The starting design was a 76-residue minibinder against a DUF3368 domain-containing protein from Methanospirillum. Its structure and those of all its variants were computed, and every change in binding below is a prediction that no experiment has checked.

Target sequence: MDLLSIIKKICGQIIVPKAVIEELKTGGDQGVDVPDLSLYDWIEVKEPLATSAVSLIQDLGRGETEVLLLALESPGSFVILDDNLARVYAELNSIPVIGTCGLLLKAKSDGLLPQVSPILDKLEKKGFFISPEFKQLVIRMAHE

Starting design: QSFPEDILAAIAKGGALLRINGEPSEEDIEEAKRALANFAKNLIREGRIRNEATLESLRDFLDEDTYREIVRLFRQ

Co-folded model of the target and the binder:
């Protein structure tokens, strides 16, 4: 089972901000194929209705800002955020938050993902930062 | 060809939403307007708004009375 199908089973539908997709396309230079998310009817690409309010949060990236604005529009949703300041803003406004590592631990606990460690290694190669101490905690929580 | 990992890495960097419900209703949109106003007030209370011009973007989504209330809070 591939990683995206695992996320589907945990969450149902995910909403990815347009800014995050645009970053993917920009980072897909040098002939690297950029995934076509239209192939996945459970992945939705959206802009927030209050798109002009992106400038309100000057100390976040556009992706995190759009996630927060979309969450305000979508009661009952969780946000996936790993940026510390973005998590603070979510918590200040009672928006439920899960980190990438928490999502992976949930997937393993649900029997959908055989191992977390290889995914963490691949994410680190893609620029995801995790402190060595926290990475070891996550691996221990996964019983690996 | 690390396609699923590239998407997860992008989500990890920029975020995503896990949404259970369908399209927002008119009631959800009105609640979203209140939530945006409260979010702006929280940013003001936390000292994260440096100048009043930053608040002008709210006029595209919030009614004028609500916008002016937020500006009054900022000016305190």
């Amino acid at each position: 089972m591939d990683l995206l199908s695992i996320i589907k089973k945990i969450c149902g539908q995910i909403i990815v901000p347009k800014a995050v997709i645009e970053e993917l396309k920009t980072g897909g230079d040098q002939g690297v194929d950029v995934p076509d998310l239209s192939l996945y009817d459970w992945i939705e690409v959206k802009e927030p209705l209050a798109t002009s309010a992106v400038s309100l949060i000057q100390d976040l990236g556009r992706g995190e800002t759009e996630v927060l604005l979309l969450a305000l529009e979508s009661p009952g949703s969780f946000v996936i955020l790993d940026d510390n300041l973005a998590r603070v803003y979510a918590e200040l406004n009672s928006i439920p938050v899960i980190g990438t590592c928490g999502l992976l631990l949930k997937a393993k606990s649900d029997g959908l993902l055989p191992q977390v460690s290889p995914i963490l290694d691949k994410l680190e190669k893609k620029g995801f930062f995790i402190s060595p101490e926290f990475k070891q905690l996550v691996i221990r929580m996964a019983h690996e | 060809q690390s396609f699923p990992e590239d998407i997860l890495a992008a989500i990890a960097k920029g975020g995503a939403l896990l949404r259970i419900n369908g399209e927002p209703s008119e009631e959800d949109i009105e609640e979203a307007k209140r939530a945006l106003a409260n979010f702006a007030k929280n940013l003001i209370r936390e000292g994260r708004i440096r100048n009043e011009a930053t608040l002008e973007s709210l006029r595209d989504f919030l009614d004028e009375d609500t916008y002016r209330e937020i500006v009054r809070l900022f000016r305190q």

The binder folded as a helix, a short strand and two more helices, and it sat on the target along its whole length. In the first helix, Ile7, Leu8, Ala10 and Ile11 faced greasy target residues such as Leu4, Leu24, Leu37, Ile80 and Leu123, while Glu5 and Asp6 made salt bridges with target Lys122 and Lys126. The strand, Ala16 to Leu18, made backbone hydrogen bonds with target Ile15, Phe78 and Ile80. The second helix laid Phe39 and Leu43 against target Leu56, Leu72 and Tyr89. The third helix reached target Leu49, Ala50, Ser52 and Leu56.

## Design 1: p.Leu36Ile

This mutation in the binder's second helix made predicted binding weaker than in the starting design, so Leu36 stayed. Leu36 sat at the edge of a greasy patch formed by target Ala50, Ala53, Leu56, Leu69 and Leu72, touching it only lightly. With Ile36 the model gave no placement that could be trusted. Leucine and isoleucine are equally greasy and alike in size, so the contacts do not explain the loss.

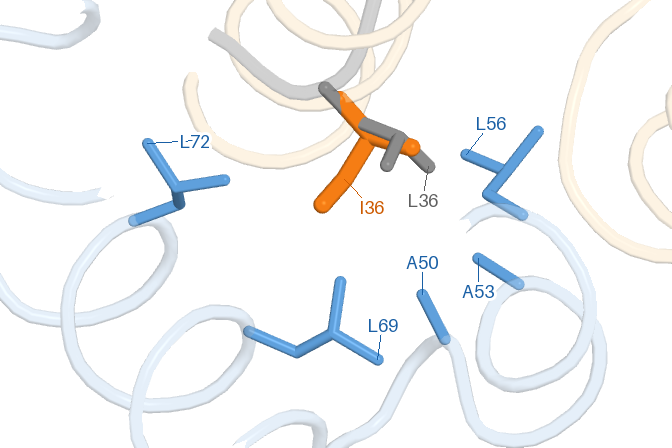
Binder p.Leu36Ile, old side chain gray and new one orange, near target Ala50, Ala53, Leu56, Leu69 and Leu72 in blue. In every panel, a dashed line is a polar contact in that particular model; the text goes by what most predictions agree on, which may be fewer bonds.

## Design 2: p.Leu36Pro/p.Asn42Lys

Two mutations in the second helix were made together, and the pair was predicted to bind more weakly than the starting design, which remained the best design so far. Leu36 had brushed the same greasy patch, and Asn42 had hydrogen-bonded to target Asn93. Neither new residue was placed reliably. Proline tends to disrupt the middle of a helix, which may have contributed, but the two changes cannot be separated here.

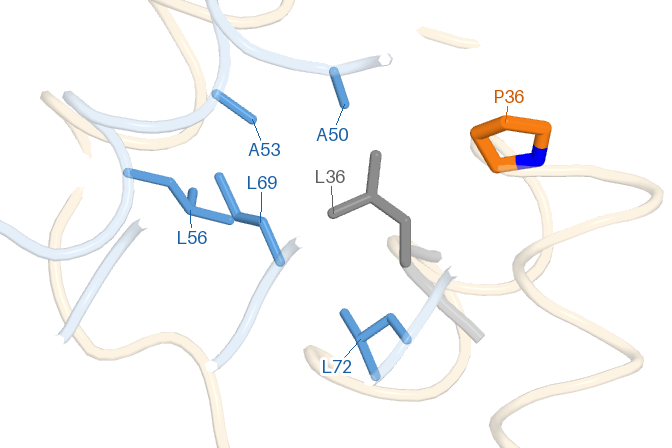
Binder p.Leu36Pro, laid onto the earlier design's pose, near target Ala50, Ala53, Leu56, Leu69 and Leu72.

## Design 3: p.Leu55Lys

Predicted binding was weaker with this mutation, and Leu55 was kept. The residue lies in the third helix, where its side chain only grazed target Leu56. Lys55 had no dependable position in the model. A likely reason is that lysine brings a positive charge to a spot whose one target neighbor is greasy and cannot pair with it.

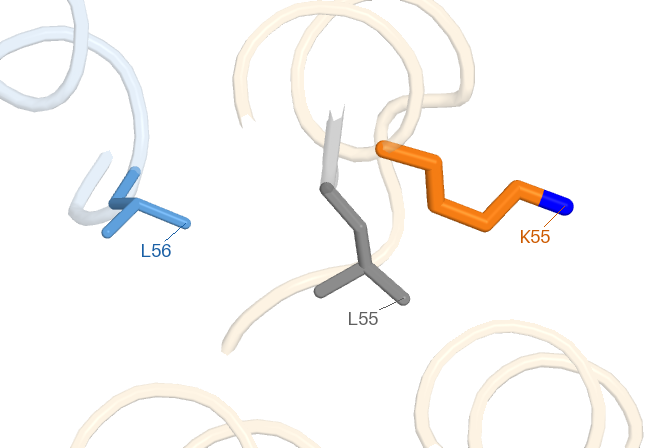
Binder p.Leu55Lys near target Leu56.

## Design 4: p.Lys13Asn

At the end of the first helix, this mutation left predicted binding about level with the starting design, and it was not carried forward. Lys13 had come only marginally close to target Glu64. Asn13 was just as loosely placed, near Glu64, Lys126, Gly127 and Phe128 of the target. Since neither side chain held a firm contact, the small effect is perhaps unsurprising.

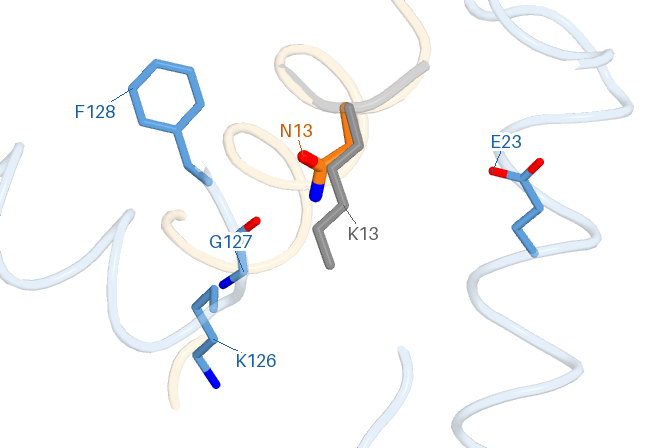
Binder p.Lys13Asn, with target Glu23, Lys126, Gly127 and Phe128.

## Design 5: p.Pro4Phe/p.Asn38Tyr

This pair, one mutation in each of the first two helices, changed predicted binding very little, and the starting design stayed in place. Pro4 had lightly touched target Asp2, Leu3 and Leu4; Phe4 packed against Asp2 and Leu4. Tyr38, like Asn38 before it, made only passing contact near target Asn93. Binder Ile7 meanwhile lost its packing on target Pro35, which may have offset the gain at position 4. The separate effects of the two mutations are unknown.

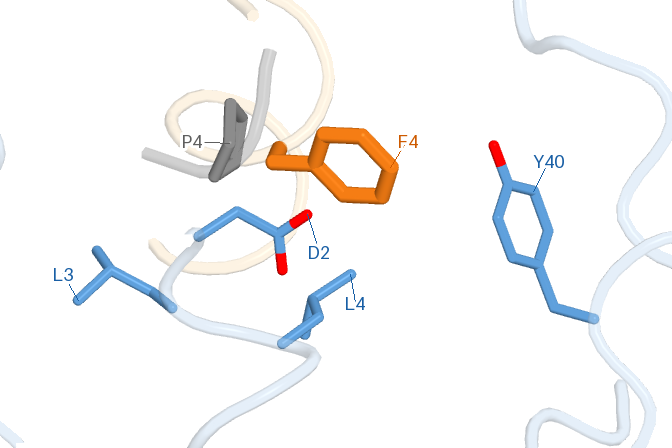
Binder p.Pro4Phe, with target Asp2, Leu3, Leu4 and Tyr40.

## Design 6: p.Ala32Leu

With this mutation in the second helix, predicted binding became weaker, so Ala32 was retained. The small alanine had sat lightly beside target Leu72 and Glu73. Leu32 could not be placed with confidence. The bulkier side chain may simply have lacked room there.

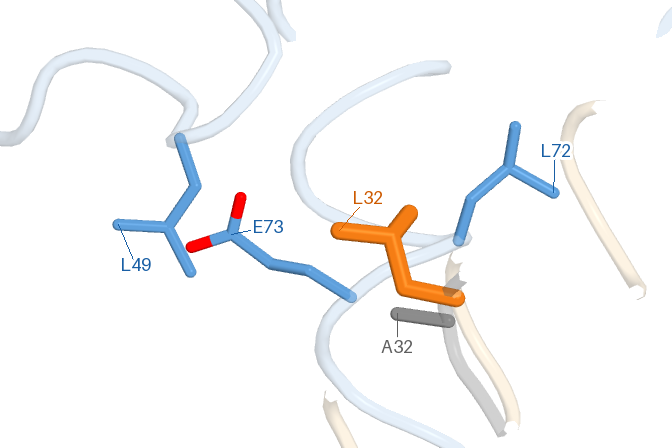
Binder p.Ala32Leu, with target Leu49, Leu72 and Glu73.

## Design 7: p.Leu58Ile

Predicted binding was essentially unchanged by this mutation in the third helix, and Leu58 remained. Leu58 had packed on target Leu56, whereas Ile58 packed on target Ala53. Nearby, binder Ser57 and Asp60 lost side-chain hydrogen bonds to target Ser52. One greasy contact had replaced another, which may be why the shift cost so little.

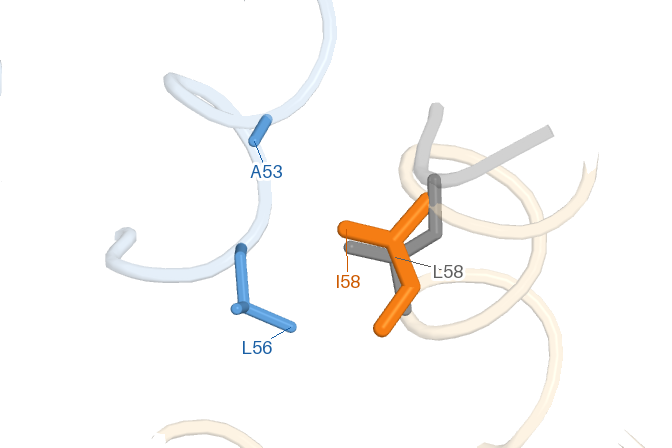
Binder p.Leu58Ile, with target Ala53 and Leu56.

## Design 8: p.Asp6Asn

This mutation in the first helix gave predicted binding on a par with the starting design, and Asp6 was kept. Asp6 had formed a salt bridge with target Lys126. Asn6, having no charge, hydrogen-bonded to Lys126 instead, and also to the backbone of target Asp33. The new hydrogen bonds may have made up for the lost charge pairing.

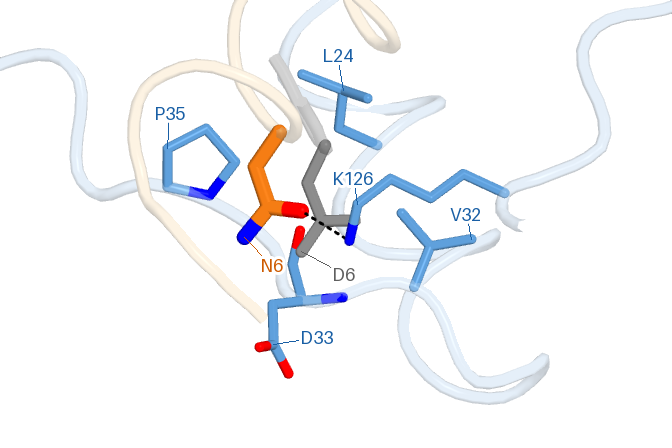
Binder p.Asp6Asn, with target Leu24, Val32, Asp33, Pro35 and Lys126.

## Design 9: p.Arg19Gly

Just after the binder's strand, this mutation made predicted binding stronger, and it was carried forward into the best design so far. Arg19 had packed on target Ile15 and shared a backbone hydrogen bond with target Gln13, but its positive charge lay close to that of target Lys46. Gly19 did little more than graze Gln13. Removing the repulsion between like charges probably outweighed the lost packing.

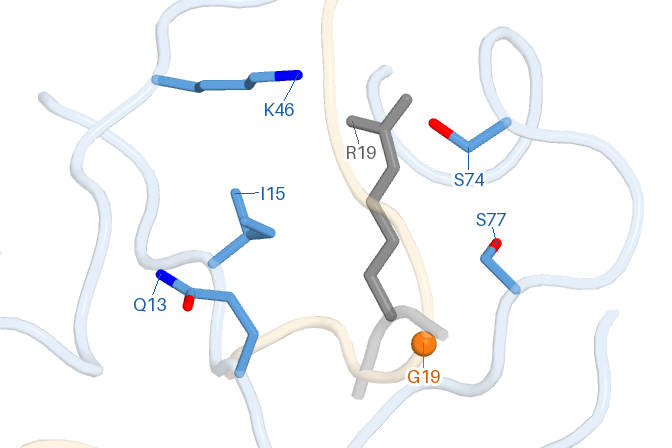
Binder p.Arg19Gly, with target Gln13, Ile15, Lys46, Ser74 and Ser77.

## Design 10: p.Ala35Pro

Compared with the Gly19 design, this mutation in the second helix weakened predicted binding, and Ala35 stayed. Ala35 had packed on target Leu72, and Pro35 of the binder kept only a slight touch there. Proline fits poorly inside a helix, so the helix may have been disturbed.

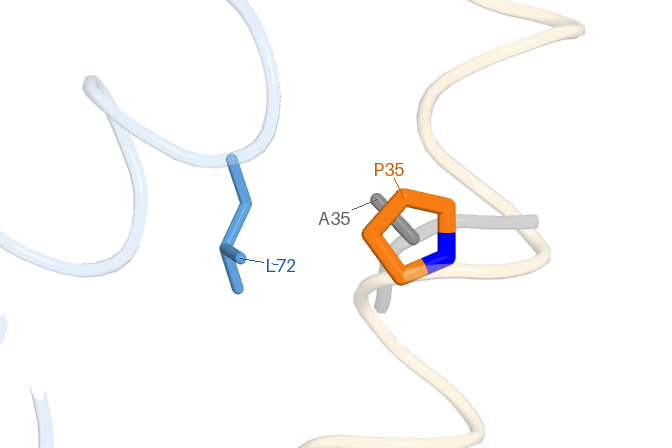
Binder p.Ala35Pro, with target Leu72.

## Design 11: p.Ala16Pro

Predicted binding was much weaker after this mutation at the start of the binder's strand, and Ala16 was kept. Its backbone had been hydrogen-bonded to the backbone of target Ile80. Pro16 had no trustworthy placement. Proline lacks the backbone N–H that other residues have, which probably made this strand pairing harder to keep.

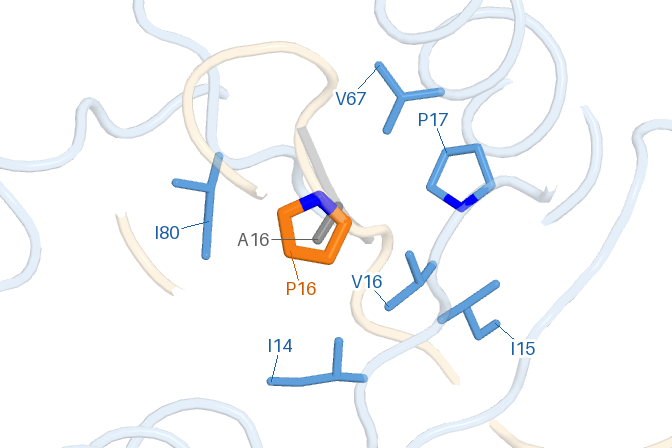
Binder p.Ala16Pro, with target Ile14, Ile15, Val16, Pro17, Val67 and Ile80.

## Design 12: p.Phe3Pro

For this mutation near the binder's first residue, predicted binding was about the same, and Phe3 was left in place. In the best design so far, Phe3 had held no steady contact with the target, and Pro3 held none either. With nothing firm to lose, a neutral result is reasonable.

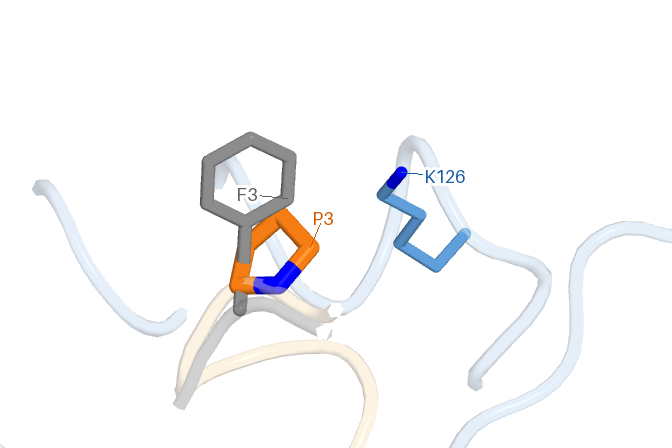
Binder p.Phe3Pro, with target Lys126.

## Design 13: p.Asn42Trp

This mutation in the second helix made predicted binding much stronger, and Trp42 joined Gly19 in the best design so far. Asn42 had packed on target Leu92 and hydrogen-bonded to target Asn93. Trp42 gave up that hydrogen bond but packed on both Tyr89 and Leu92. Its broad aromatic surface probably suited this greasy, partly aromatic spot better than a small polar side chain. Some neighboring packing on target Leu72, by binder Ala35 and Phe39, was lost.

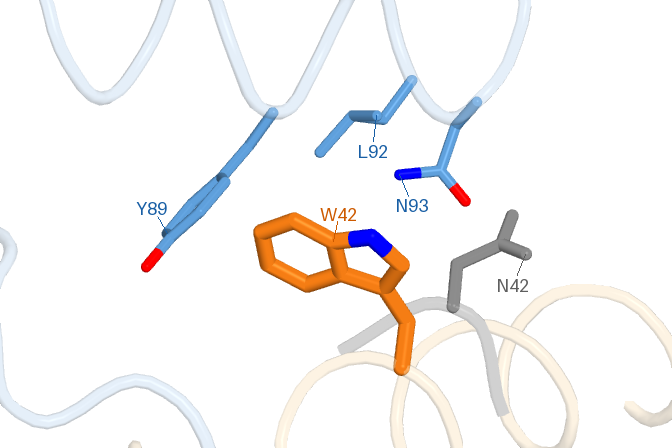
Binder p.Asn42Trp, with target Tyr89, Leu92 and Asn93.

## Design 14: p.Ala35Arg

A stronger predicted interaction followed this mutation in the second helix, and Arg35 was carried forward with Gly19 and Trp42. In the Trp42 design, Ala35 had only skimmed target Leu72 and Asn93. The side chain of Arg35 hydrogen-bonded to the backbone of both residues and packed on Leu72. Its length and polarity probably let it use backbone groups that alanine could not.

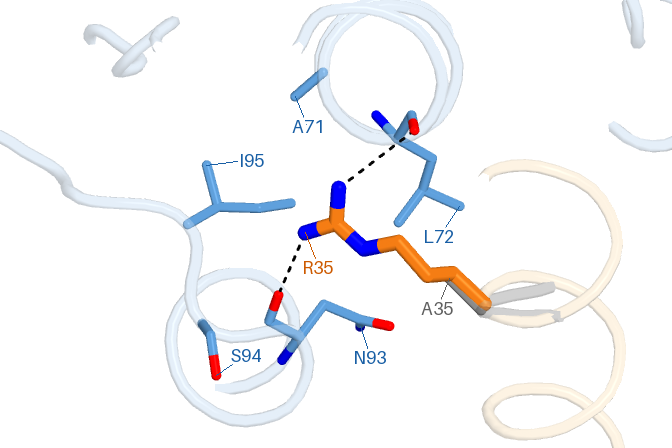
Binder p.Ala35Arg, with target Ala71, Leu72, Asn93, Ser94 and Ile95.

## Design 15: p.Thr54Arg

At the start of the third helix, this mutation made predicted binding far weaker, and Thr54 was retained. Thr54 had packed on target Leu56. Arg54 lost that contact, though it hydrogen-bonded to target Ser55 through both its backbone and its side chain and packed on target Gln58. The larger, charged side chain may have been a poor substitute beside Leu56, but the contacts do not account for so large a drop.

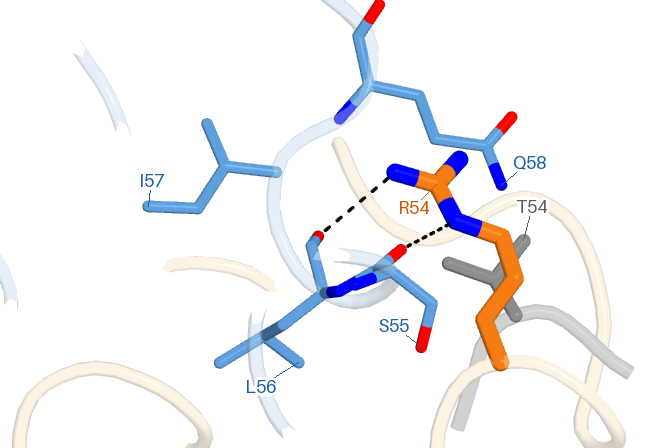
Binder p.Thr54Arg, with target Ser55, Leu56, Ile57 and Gln58.

## Design 16: p.Leu17Val/p.Leu18Val

Made together in the binder's strand, these two mutations gave stronger predicted binding and were both carried forward. The backbone hydrogen bonds to target Ile15 and Phe78 survived. Val17 still packed on target Val67, Leu70 and Val79, though no longer on Ala71; Val18 kept Cys11, Phe78 and Ile80 but lost Ile14. Elsewhere, the backbone of binder Gly22 gained a hydrogen bond to target Lys46. The slimmer side chains may have fitted better between the target's strands, but neither mutation was tested alone.

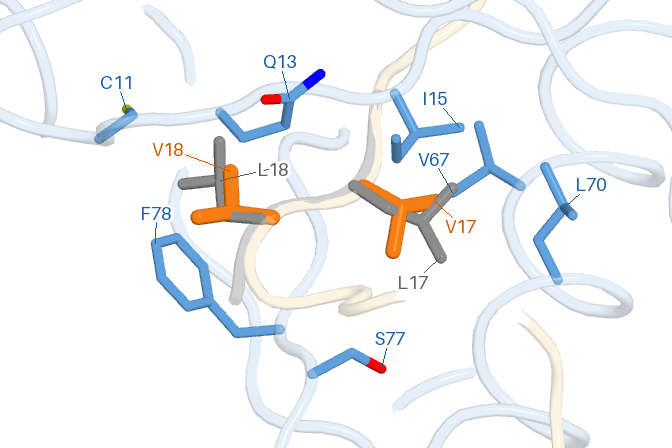
Binder p.Leu17Val/p.Leu18Val, with target Cys11, Gln13, Ile15, Val67, Leu70, Ser77 and Phe78.

## The best design

The best design overall was the last one, carrying p.Leu17Val/p.Leu18Val/p.Arg19Gly/p.Ala35Arg/p.Asn42Trp. Its predicted binding was much stronger than that of the starting design, and its interface was modeled with confidence.

Final design: QSFPEDILAAIAKGGAVVGINGEPSEEDIEEAKRRLANFAKWLIREGRIRNEATLESLRDFLDEDTYREIVRLFRQ

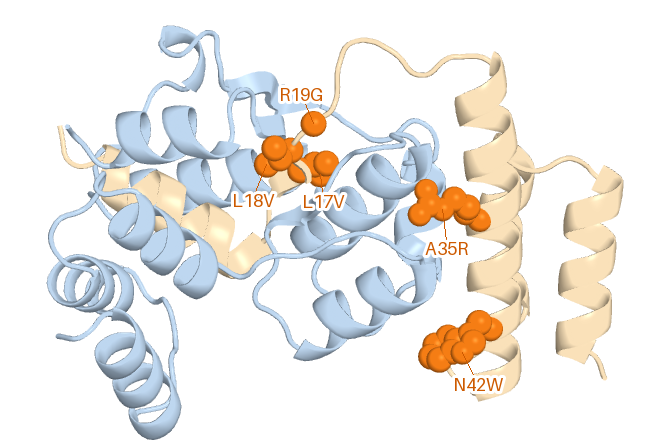
The whole complex, target pale blue and binder pale orange, with the side chains that differ from the starting design as orange spheres.

## What this target wants from a binder

The predictions favored a binder whose strand stayed hydrogen-bonded to target Ile15, Phe78 and Ile80. Position 16 needed a residue that allowed this pairing, and proline there was strongly disfavored. Compact greasy side chains suited positions 17 and 18, although valine was tried only at both together. At position 19, glycine was preferred to arginine, which suggests keeping positive charge away from target Lys46.

The second helix offered the clearest gains. Position 42 favored a large aromatic side chain against target Tyr89 and Leu92. Position 35 favored a long polar one able to reach the backbone of Leu72 and Asn93, and disfavored proline. Leucine at 36 and small alanine at 32 were best left alone, as the replacements tried were predicted to be weaker, though proline at 36 was tested only alongside another mutation.

In the third helix, position 55 favored leucine over lysine, and position 54 favored threonine over arginine by a wide margin. Position 58 accepted either leucine or isoleucine.

The first helix was more forgiving. Positions 3 and 13 tolerated the changes tried, as did position 4 when altered together with 38. At position 6, both aspartate and asparagine could engage target Lys126. In short, the predictions favored greasy and aromatic packing, polar reach to exposed backbone, and an intact strand, and they warned against proline in the strand or the middle of the second helix and against positive charge beside Leu56 or Lys46.